# Nanobody edits at the loop surface of a clostridial DUF1540 protein

An asparagine near the C terminus was the most distinctive residue of this site, lying in a loop where side chains from CDR1, CDR2 and CDR3 of the starting nanobody converged. The target was a DUF1540 domain-containing protein from Clostridia, possibly represented by a single domain. All structures and binding effects described here came from calculation rather than experiment.

Target sequence: MGSNLHCSATNCAFNQTGGCYASQIKVEGFDAVITPETYCDTFKDKDNFNMTNYHGDTSLTSTQNISCSANKCTYNSYGACNASHVDINFENSSCETFVAR

Starting nanobody: QVQLVESGGALVQPGGSLRLSCAASGRVSKILNVRWYRQAPGKEREWVAYIDYYDGETLYEDSVKGRFTISRDDARNTVYLQMNSLKPEDTAVYYCAALLRLGDTKTIYWGQGTQVTVSS

Predicted structure:
């Protein structure tokens, strides 16, 4: 299965060639109405992250592994994401798939 | 550890102008973006303006476009909201919020708010 989650935040320790290998990600964005108000709270700057304490998943993270507080996003279903594809941008690790309902 | 303090809120007549300030202090590391919000009594808080520190992009809520301008002064770690052509519906407590990178994580900080009242 190819991943339906793509992440452009190449400075994140969990990012490998646009794929995410965290076990689960949390997208923050309570009351957000624009993409830049969202961000991946699971982000870890690879220059400051101690990899010796990390126990990551060996498989690609998918949209099924997203917990999202962006309660105004049309794809948010009780904190889960039901979008068919999710893009996380480089600038602020914001959700580009976000659409305000 | 990081504190945001808004200032500049006042009582002003319709058509008037105000400039709000959002000053960051404490262990301010890397600011990623700053947003202004407002909340009128009995209403939900709403986003007003946004500035990105990476590329300088600014975004505005439709009802304030052309009237409000967000800007920054990096030497003072301060963001401004210039509000022109003020209307009674702009009456609210205005909050700033900043997304900071702290070490290997990102954290959002909120100010306490400053009251803007527009009335004749």
């Amino acid at each position: 299965m190819g991943s339906n989650l793509h992440c452009s935040a190449t400075n994140c320790a969990f990012n490998q060639t646009g794929g995410c290998y965290a076990s689960q990600i949390k997208v923050e964005g309570f009351d957000a109405v624009i993409t830049p108000e969202t961000y991946c709270d699971t982000f870890k700057d690879k220059d400051n992250f101690n990899m010796t304490n990390y126990h990551g998943d060996t498989s690609l993270t998918s949209t099924q592994n997203i917990s999202c507080s962006a309660n105004k996003c049309t794809y948010n279903s009780y904190g889960a994401c039901n979008a068919s594809h999710v893009d996380i941008n480089f600038e602020n690790s914001s959700c580009e798939t976000f659409v305000a309902r | 550890q990081v504190q945001l303090v808004e200032s500049g809120g006042a009582l002003v007549q319709p058509g008037g102008s105000l400039r709000l300030s959002c000053a960051a202090s404490g262990r301010v590391s890397k600011i990623l973006n700053v947003r202004w919000y407002r909340q009128a009594p009995g209403k939900e808080r709403e986003w007003v303006a946004y500035i990105d520190y990476y590329d300088g992009e600014t975004l505005y809520e439709d009802s304030v476009k052309g009237r409000f301008t967000i800007s920054r002064d990096d030497a003072r770690n301060t963001v401004y909201l210039q509000m022109n052509s003020l209307k009674p519906e702009d009456t609210a407590v205005y909050y700033c919020a900043a997304l900071l990178r702290l070490g290997d994580t990102k954290t959002i900080y909120w100010g306490q708010g400053t009251q803007v009242t527009v009335s004749s």

Numbering is sequential along each chain and follows no antibody convention. The asparagine, target N92, was hydrogen-bonded to binder N33, Y50, D52 and K106. The nanobody framework met target V33, I34, E37 and K72, while CDR3 lay along target Y39, F43, K44, D45 and N48. Each mutant was made from, and compared with, the best design so far, called the working design. All edits were in the binder.

## The CDRs around target P36, Y39 and N92

The first mutant combined L32S, R35T and L99F. Binder L32 had grazed target N92, R35 had hydrogen-bonded to the backbone of target P36, and L99 had rested on target Y39. The combination was predicted to bind far worse and was dropped. No reliable pose emerged. Threonine may have been too short to replace the arginine, but the edits shared any blame.

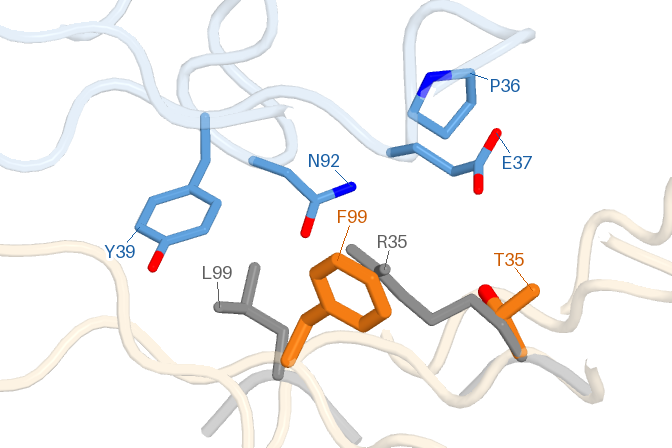
L99F and R35T overlaid on the earlier pose near target P36, E37 and Y39, with old side chains gray, new ones orange and target residues blue. Throughout, dashed lines are the polar contacts of just the one model drawn; the text counts only contacts that most of the models share.

N33T, R101H and K106I came together. Binder N33 had bonded to target N92, while R101 had touched target F43 and formed a salt bridge with D45. Binder K106 had lain against target Y39 and F43 and bonded to S93 and the N92 backbone. The calculation strongly disfavored this mutant, which could not be placed with confidence. Several polar contacts were at stake, so no single cause could be assigned.

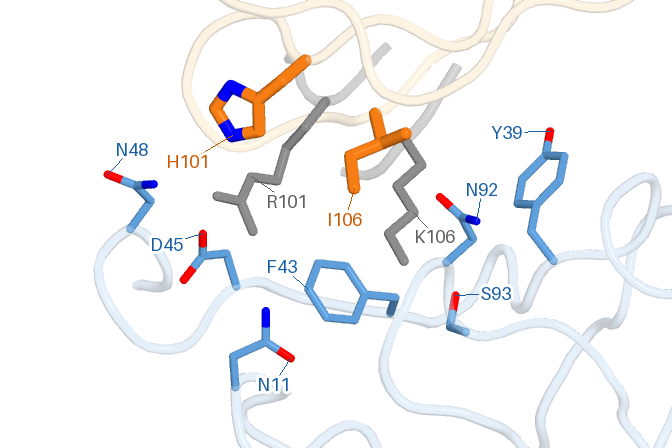
K106I and R101H overlaid on the earlier pose near target Y39, F43, D45 and N92.

Y54R replaced a CDR2 tyrosine that lay against target F90 and E91. It was predicted to weaken binding greatly, and no dependable complex was obtained. Although arginine could in principle pair with E91, aromatic packing beside F90 probably mattered more.

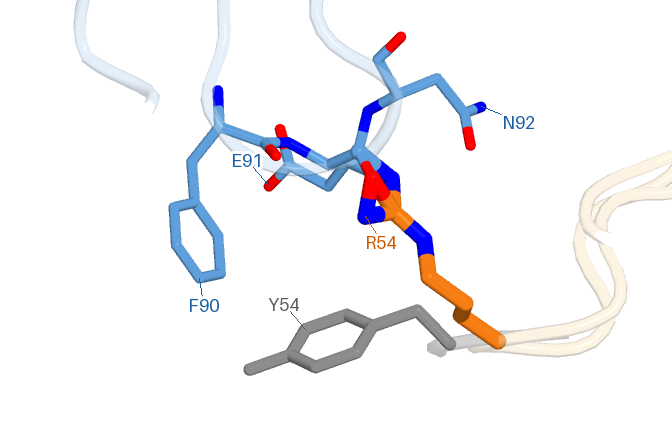
Y54R beside target F90, E91 and N92.

Y50W enlarged the CDR2 ring that covered target P36 and hydrogen-bonded to N92. This mutant was predicted to bind far worse, and its placement was uncertain. Tryptophan lacks the tyrosine hydroxyl and may also have been too bulky for the space.

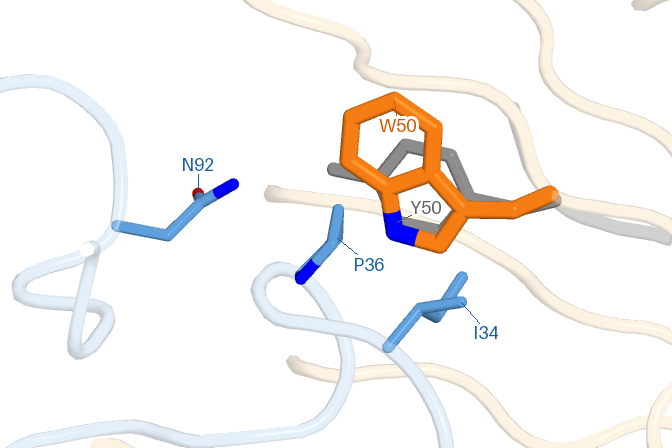
Y50W among target I34, P36 and N92.

## The CDR3 tip and the CDR2 edge

D55N, D104Y and I108L were introduced jointly. Binder D55 had made no consistent contact, and I108 had only brushed target Y39. Binder D104 had packed against target K44, D45 and N48, sharing a backbone hydrogen bond with D45. The set was predicted to be beneficial and became the working design. Y104 kept those contacts and also reached target F49, whereas N55 and L108 merely grazed target E91 and Y39, respectively. Added aromatic packing was a plausible explanation, though D104Y was not tested alone.

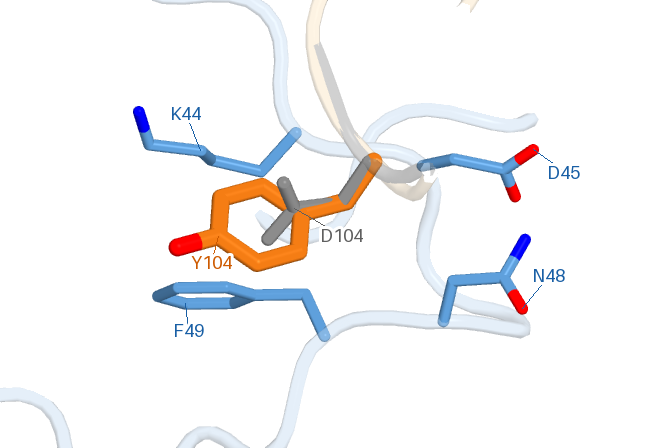
D104Y with target K44, D45, N48 and F49.

The next mutant carried G103Y, Y104D and T105S. In the working design, G103 had lightly touched target D45 and N48, T105 had brushed target F43 and K44, and Y104 had made the contacts just described. The edits were predicted to be highly deleterious and gave no trustworthy pose. Losing the ring at 104 or the flexible glycine could each have contributed.

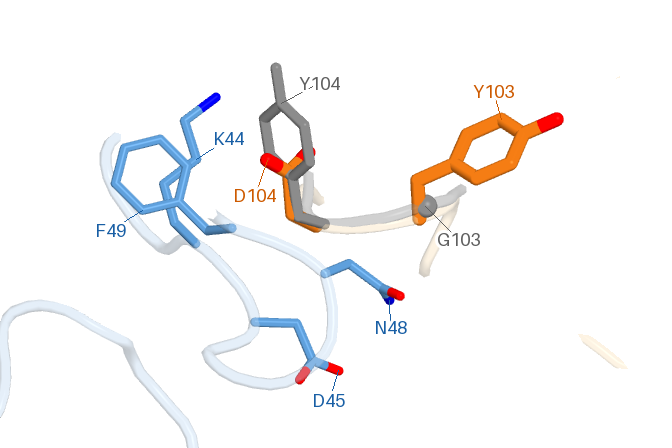
Y104D and G103Y near target K44, D45, N48 and F49.

Y54R was then made in this newer background, where the tyrosine still rested on target F90 and E91. Again the calculation strongly disfavored it, and no clear binding mode emerged. The repeat supported the inference that this edge suited an aromatic ring better than a flexible cation.

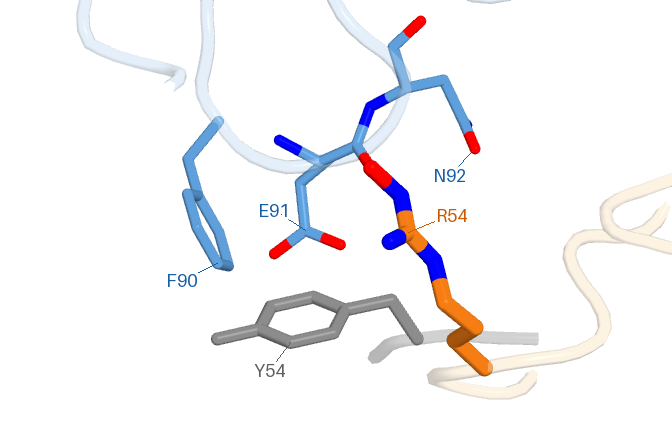
Y54R with target F90, E91 and N92.

## The surface between target Y39 and N92

K106R altered the CDR3 lysine that spanned target Y39 and F43 and bonded to N92 and S93. It was predicted to weaken binding and was not kept. Arginine preserved those hydrogen bonds and packed against F43 and N92, but left Y39, and binder N33 lost its bond to N92. The broader charged group may have crowded this polar cluster.

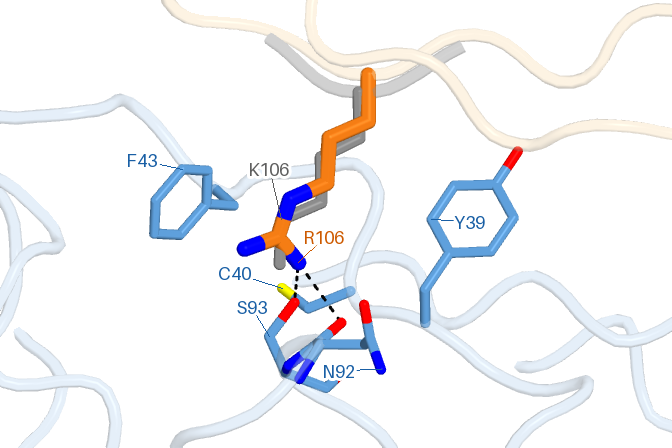
K106R among target Y39, F43, N92 and S93.

L108Y placed a phenol where the CDR3 leucine had just reached target Y39. The mutant was predicted to bind far worse and lacked a reliable pose. So faint an original contact did not explain the loss, although a rigid ring may have fitted poorly.

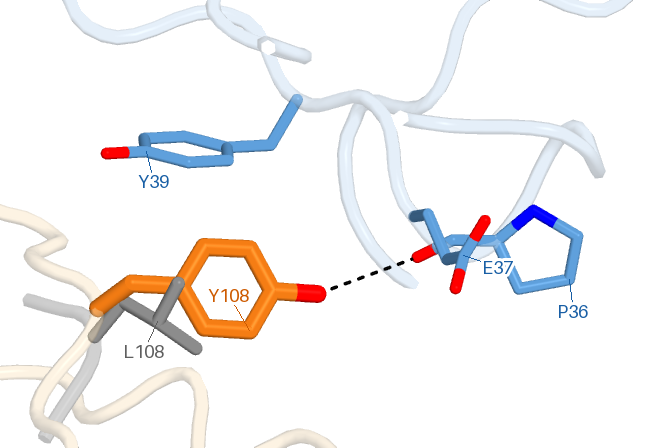
L108Y near target P36, E37 and Y39.

L32S, now alone, shortened the CDR1 leucine that skimmed target N92. It was predicted to be strongly deleterious, with no convincing complex. The leucine's slight contact suggested an indirect role, perhaps hydrophobic support for the binder's loops. This edit might have sufficed to undermine the first mutant.

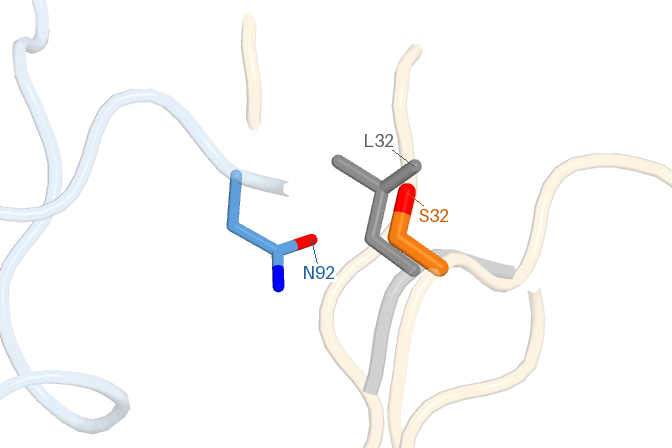
L32S beside target N92.

With L108F, the leucine at the fringe of target Y39 gave way to a ring lacking a hydroxyl. The calculation heavily disfavored the edit and left the pose unresolved. Since both aromatics fared alike, size or shape was a likelier obstacle than polarity.

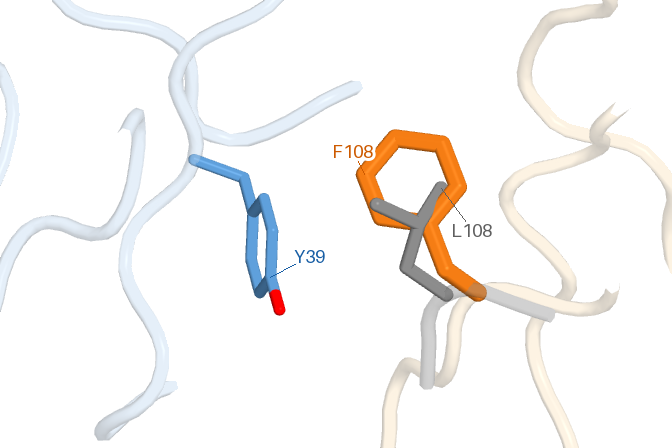
L108F beside target Y39.

N33W exchanged the CDR1 amide bonded to target N92 for an indole. It was predicted to weaken binding severely, and the nanobody could not be positioned reliably. Tryptophan probably could neither reproduce the bond nor fit among the neighboring side chains.

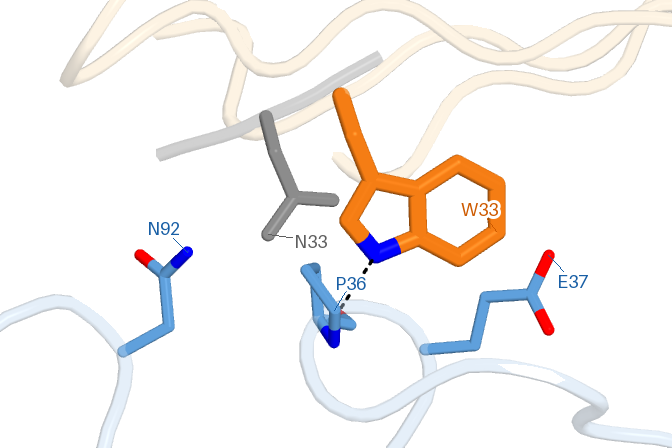
N33W near target P36, E37 and N92.

K106L substituted leucine for the lysine that contacted target Y39 and F43 and hydrogen-bonded to N92 and S93. This mutant was predicted to bind far better and became the working design. Leucine gave up the hydrogen bonds but retained both aromatic partners, and binder L108 now settled against Y39. The lysine's bonds may not have repaid the cost of stripping water from its charge, a cost that arginine would share. The earlier isoleucine here had come with other edits and could not be judged separately.

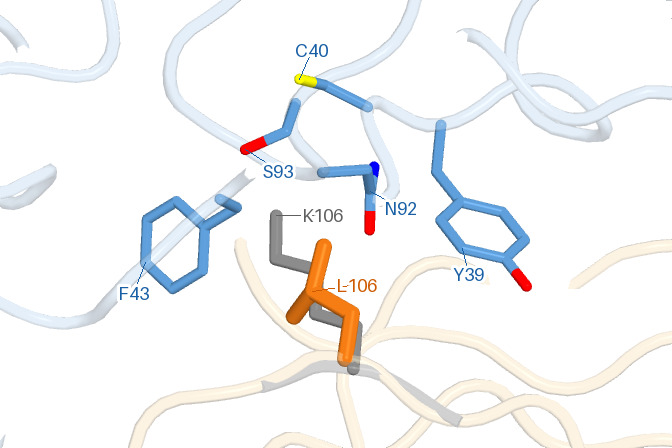
K106L among target Y39, F43, N92 and S93.

## CDR3 along target D45 and N48, and the CDR1 flank

R101L replaced the CDR3 arginine that lay against target F43 and D45 and formed a salt bridge with the latter. The calculation favored the edit, and it was carried forward. Leucine touched only D45, while the backbone of binder G103 regained a hydrogen bond to target N48 seen in the starting design. Salt bridges open to water often contribute little, and better seating of the loop may have outweighed this one.

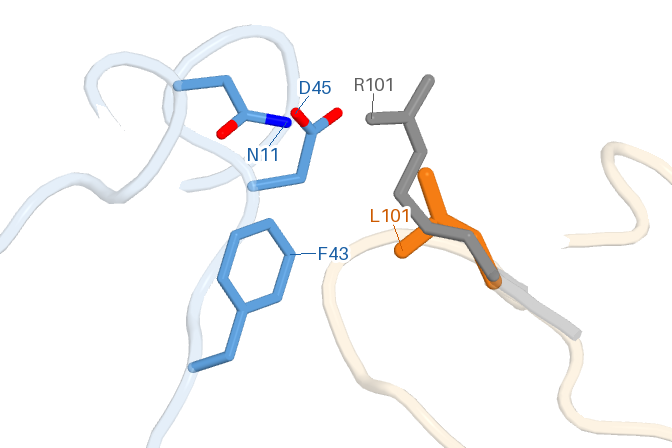
R101L near target N11, F43 and D45.

L32I moved the branch point of a side chain that by now packed against target N92. The edit was predicted to be neutral, so leucine stayed. Isoleucine made the same contact, which, set against the serine result, suggested that hydrophobic bulk mattered more than exact shape.

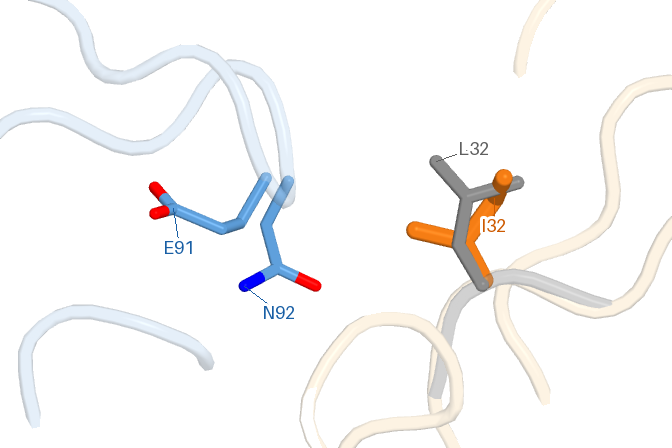
L32I beside target E91 and N92.

Another mutant joined R35K, L101I and G103H. Binder R35 had bonded to the target P36 backbone and leaned on E37, L101 had touched target D45, and G103 had bonded to target N48. It was predicted to bind worse and was set aside. K35 kept only E37, I101 added target F43, and H103 found no lasting partner. Binder T105 gained target K44, but Y50 lost target I34, and Y104 lost its packing against target K44 and D45. The missing hydrogen bonds were plausible causes, though their effects could not be separated.

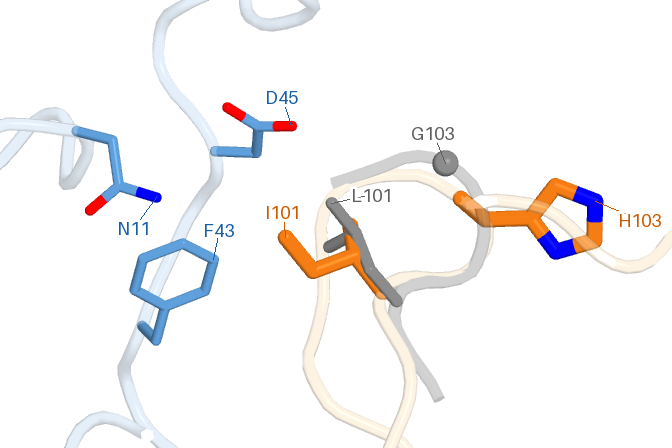
L101I and G103H near target N11, F43 and D45.

L101R, Y104D and L106Y were combined in CDR3. Binder L101 had met target D45, Y104 had covered target K44, D45, N48 and F49, and L106 had sat against target Y39 and F43. The set was predicted to be severely deleterious and yielded no credible pose. It reversed the favorable R101L, removed the ring at 104 and enlarged 106, any of which may have contributed.

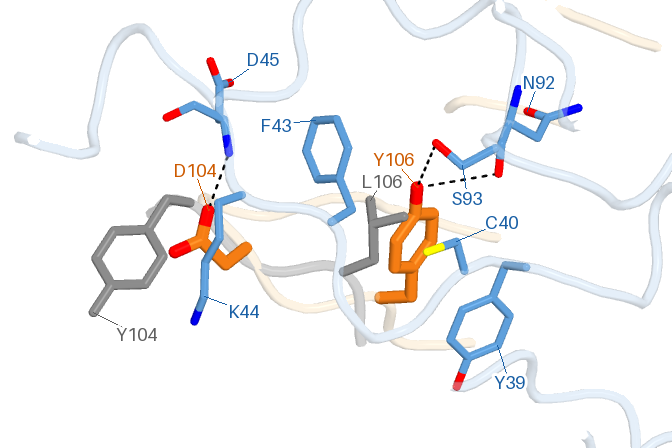
L106Y and Y104D with target Y39, F43, K44 and D45.

G103N added a side chain to the glycine whose backbone bonded to target N48. The edit was disfavored by the calculation, and glycine remained. Asparagine made no persistent contact, although binder T105 gained packing against target K44. As the mutants containing tyrosine or histidine here also suggested, the loop may have needed glycine's small size or backbone freedom.

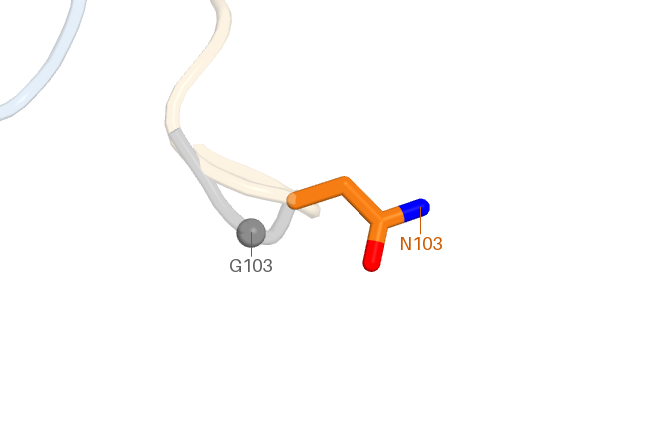
G103N, with no target residue close enough to be drawn.

## The interface as a whole

The best design of the series carried D55N, R101L, D104Y, K106L and I108L. It was predicted to bind far better than the start, and its interface was modelled with confidence.

Final nanobody: QVQLVESGGALVQPGGSLRLSCAASGRVSKILNVRWYRQAPGKEREWVAYIDYYNGETLYEDSVKGRFTISRDDARNTVYLQMNSLKPEDTAVYYCAALLLLGYTLTLYWGQGTQVTVSS

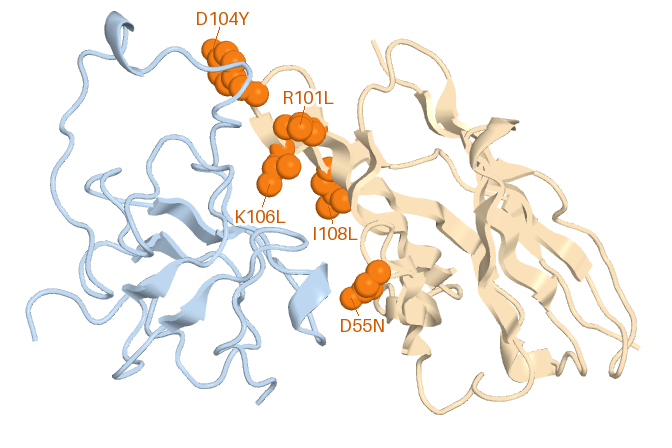
The final complex, with the target pale blue, the binder pale orange and side chains that differ from the start as orange spheres.

The predictions favored a polar cluster beside a hydrophobic patch. Binder N33, Y50 and D52 supplied hydrogen bonds to target N92, flanked by leucine or isoleucine at 32 and by Y54 against target F90 and E91. Binder leucines at 99, 106 and 108 covered target Y39, with L106 also meeting F43. Along the target loop from K44 to F49, the preferred binder residues were leucine at 101, glycine at 103 and, less certainly, tyrosine at 104. Binder R35 held the target P36 backbone, while the unedited framework residues Y37 and W47 met target E37, and binder E44 paired with target K72.

The predictions argued against a positive charge at binder position 106, arginine at 54 or 101, aromatic rings at 108, tryptophan at 33 or 50, serine at 32, and replacing the glycine at 103.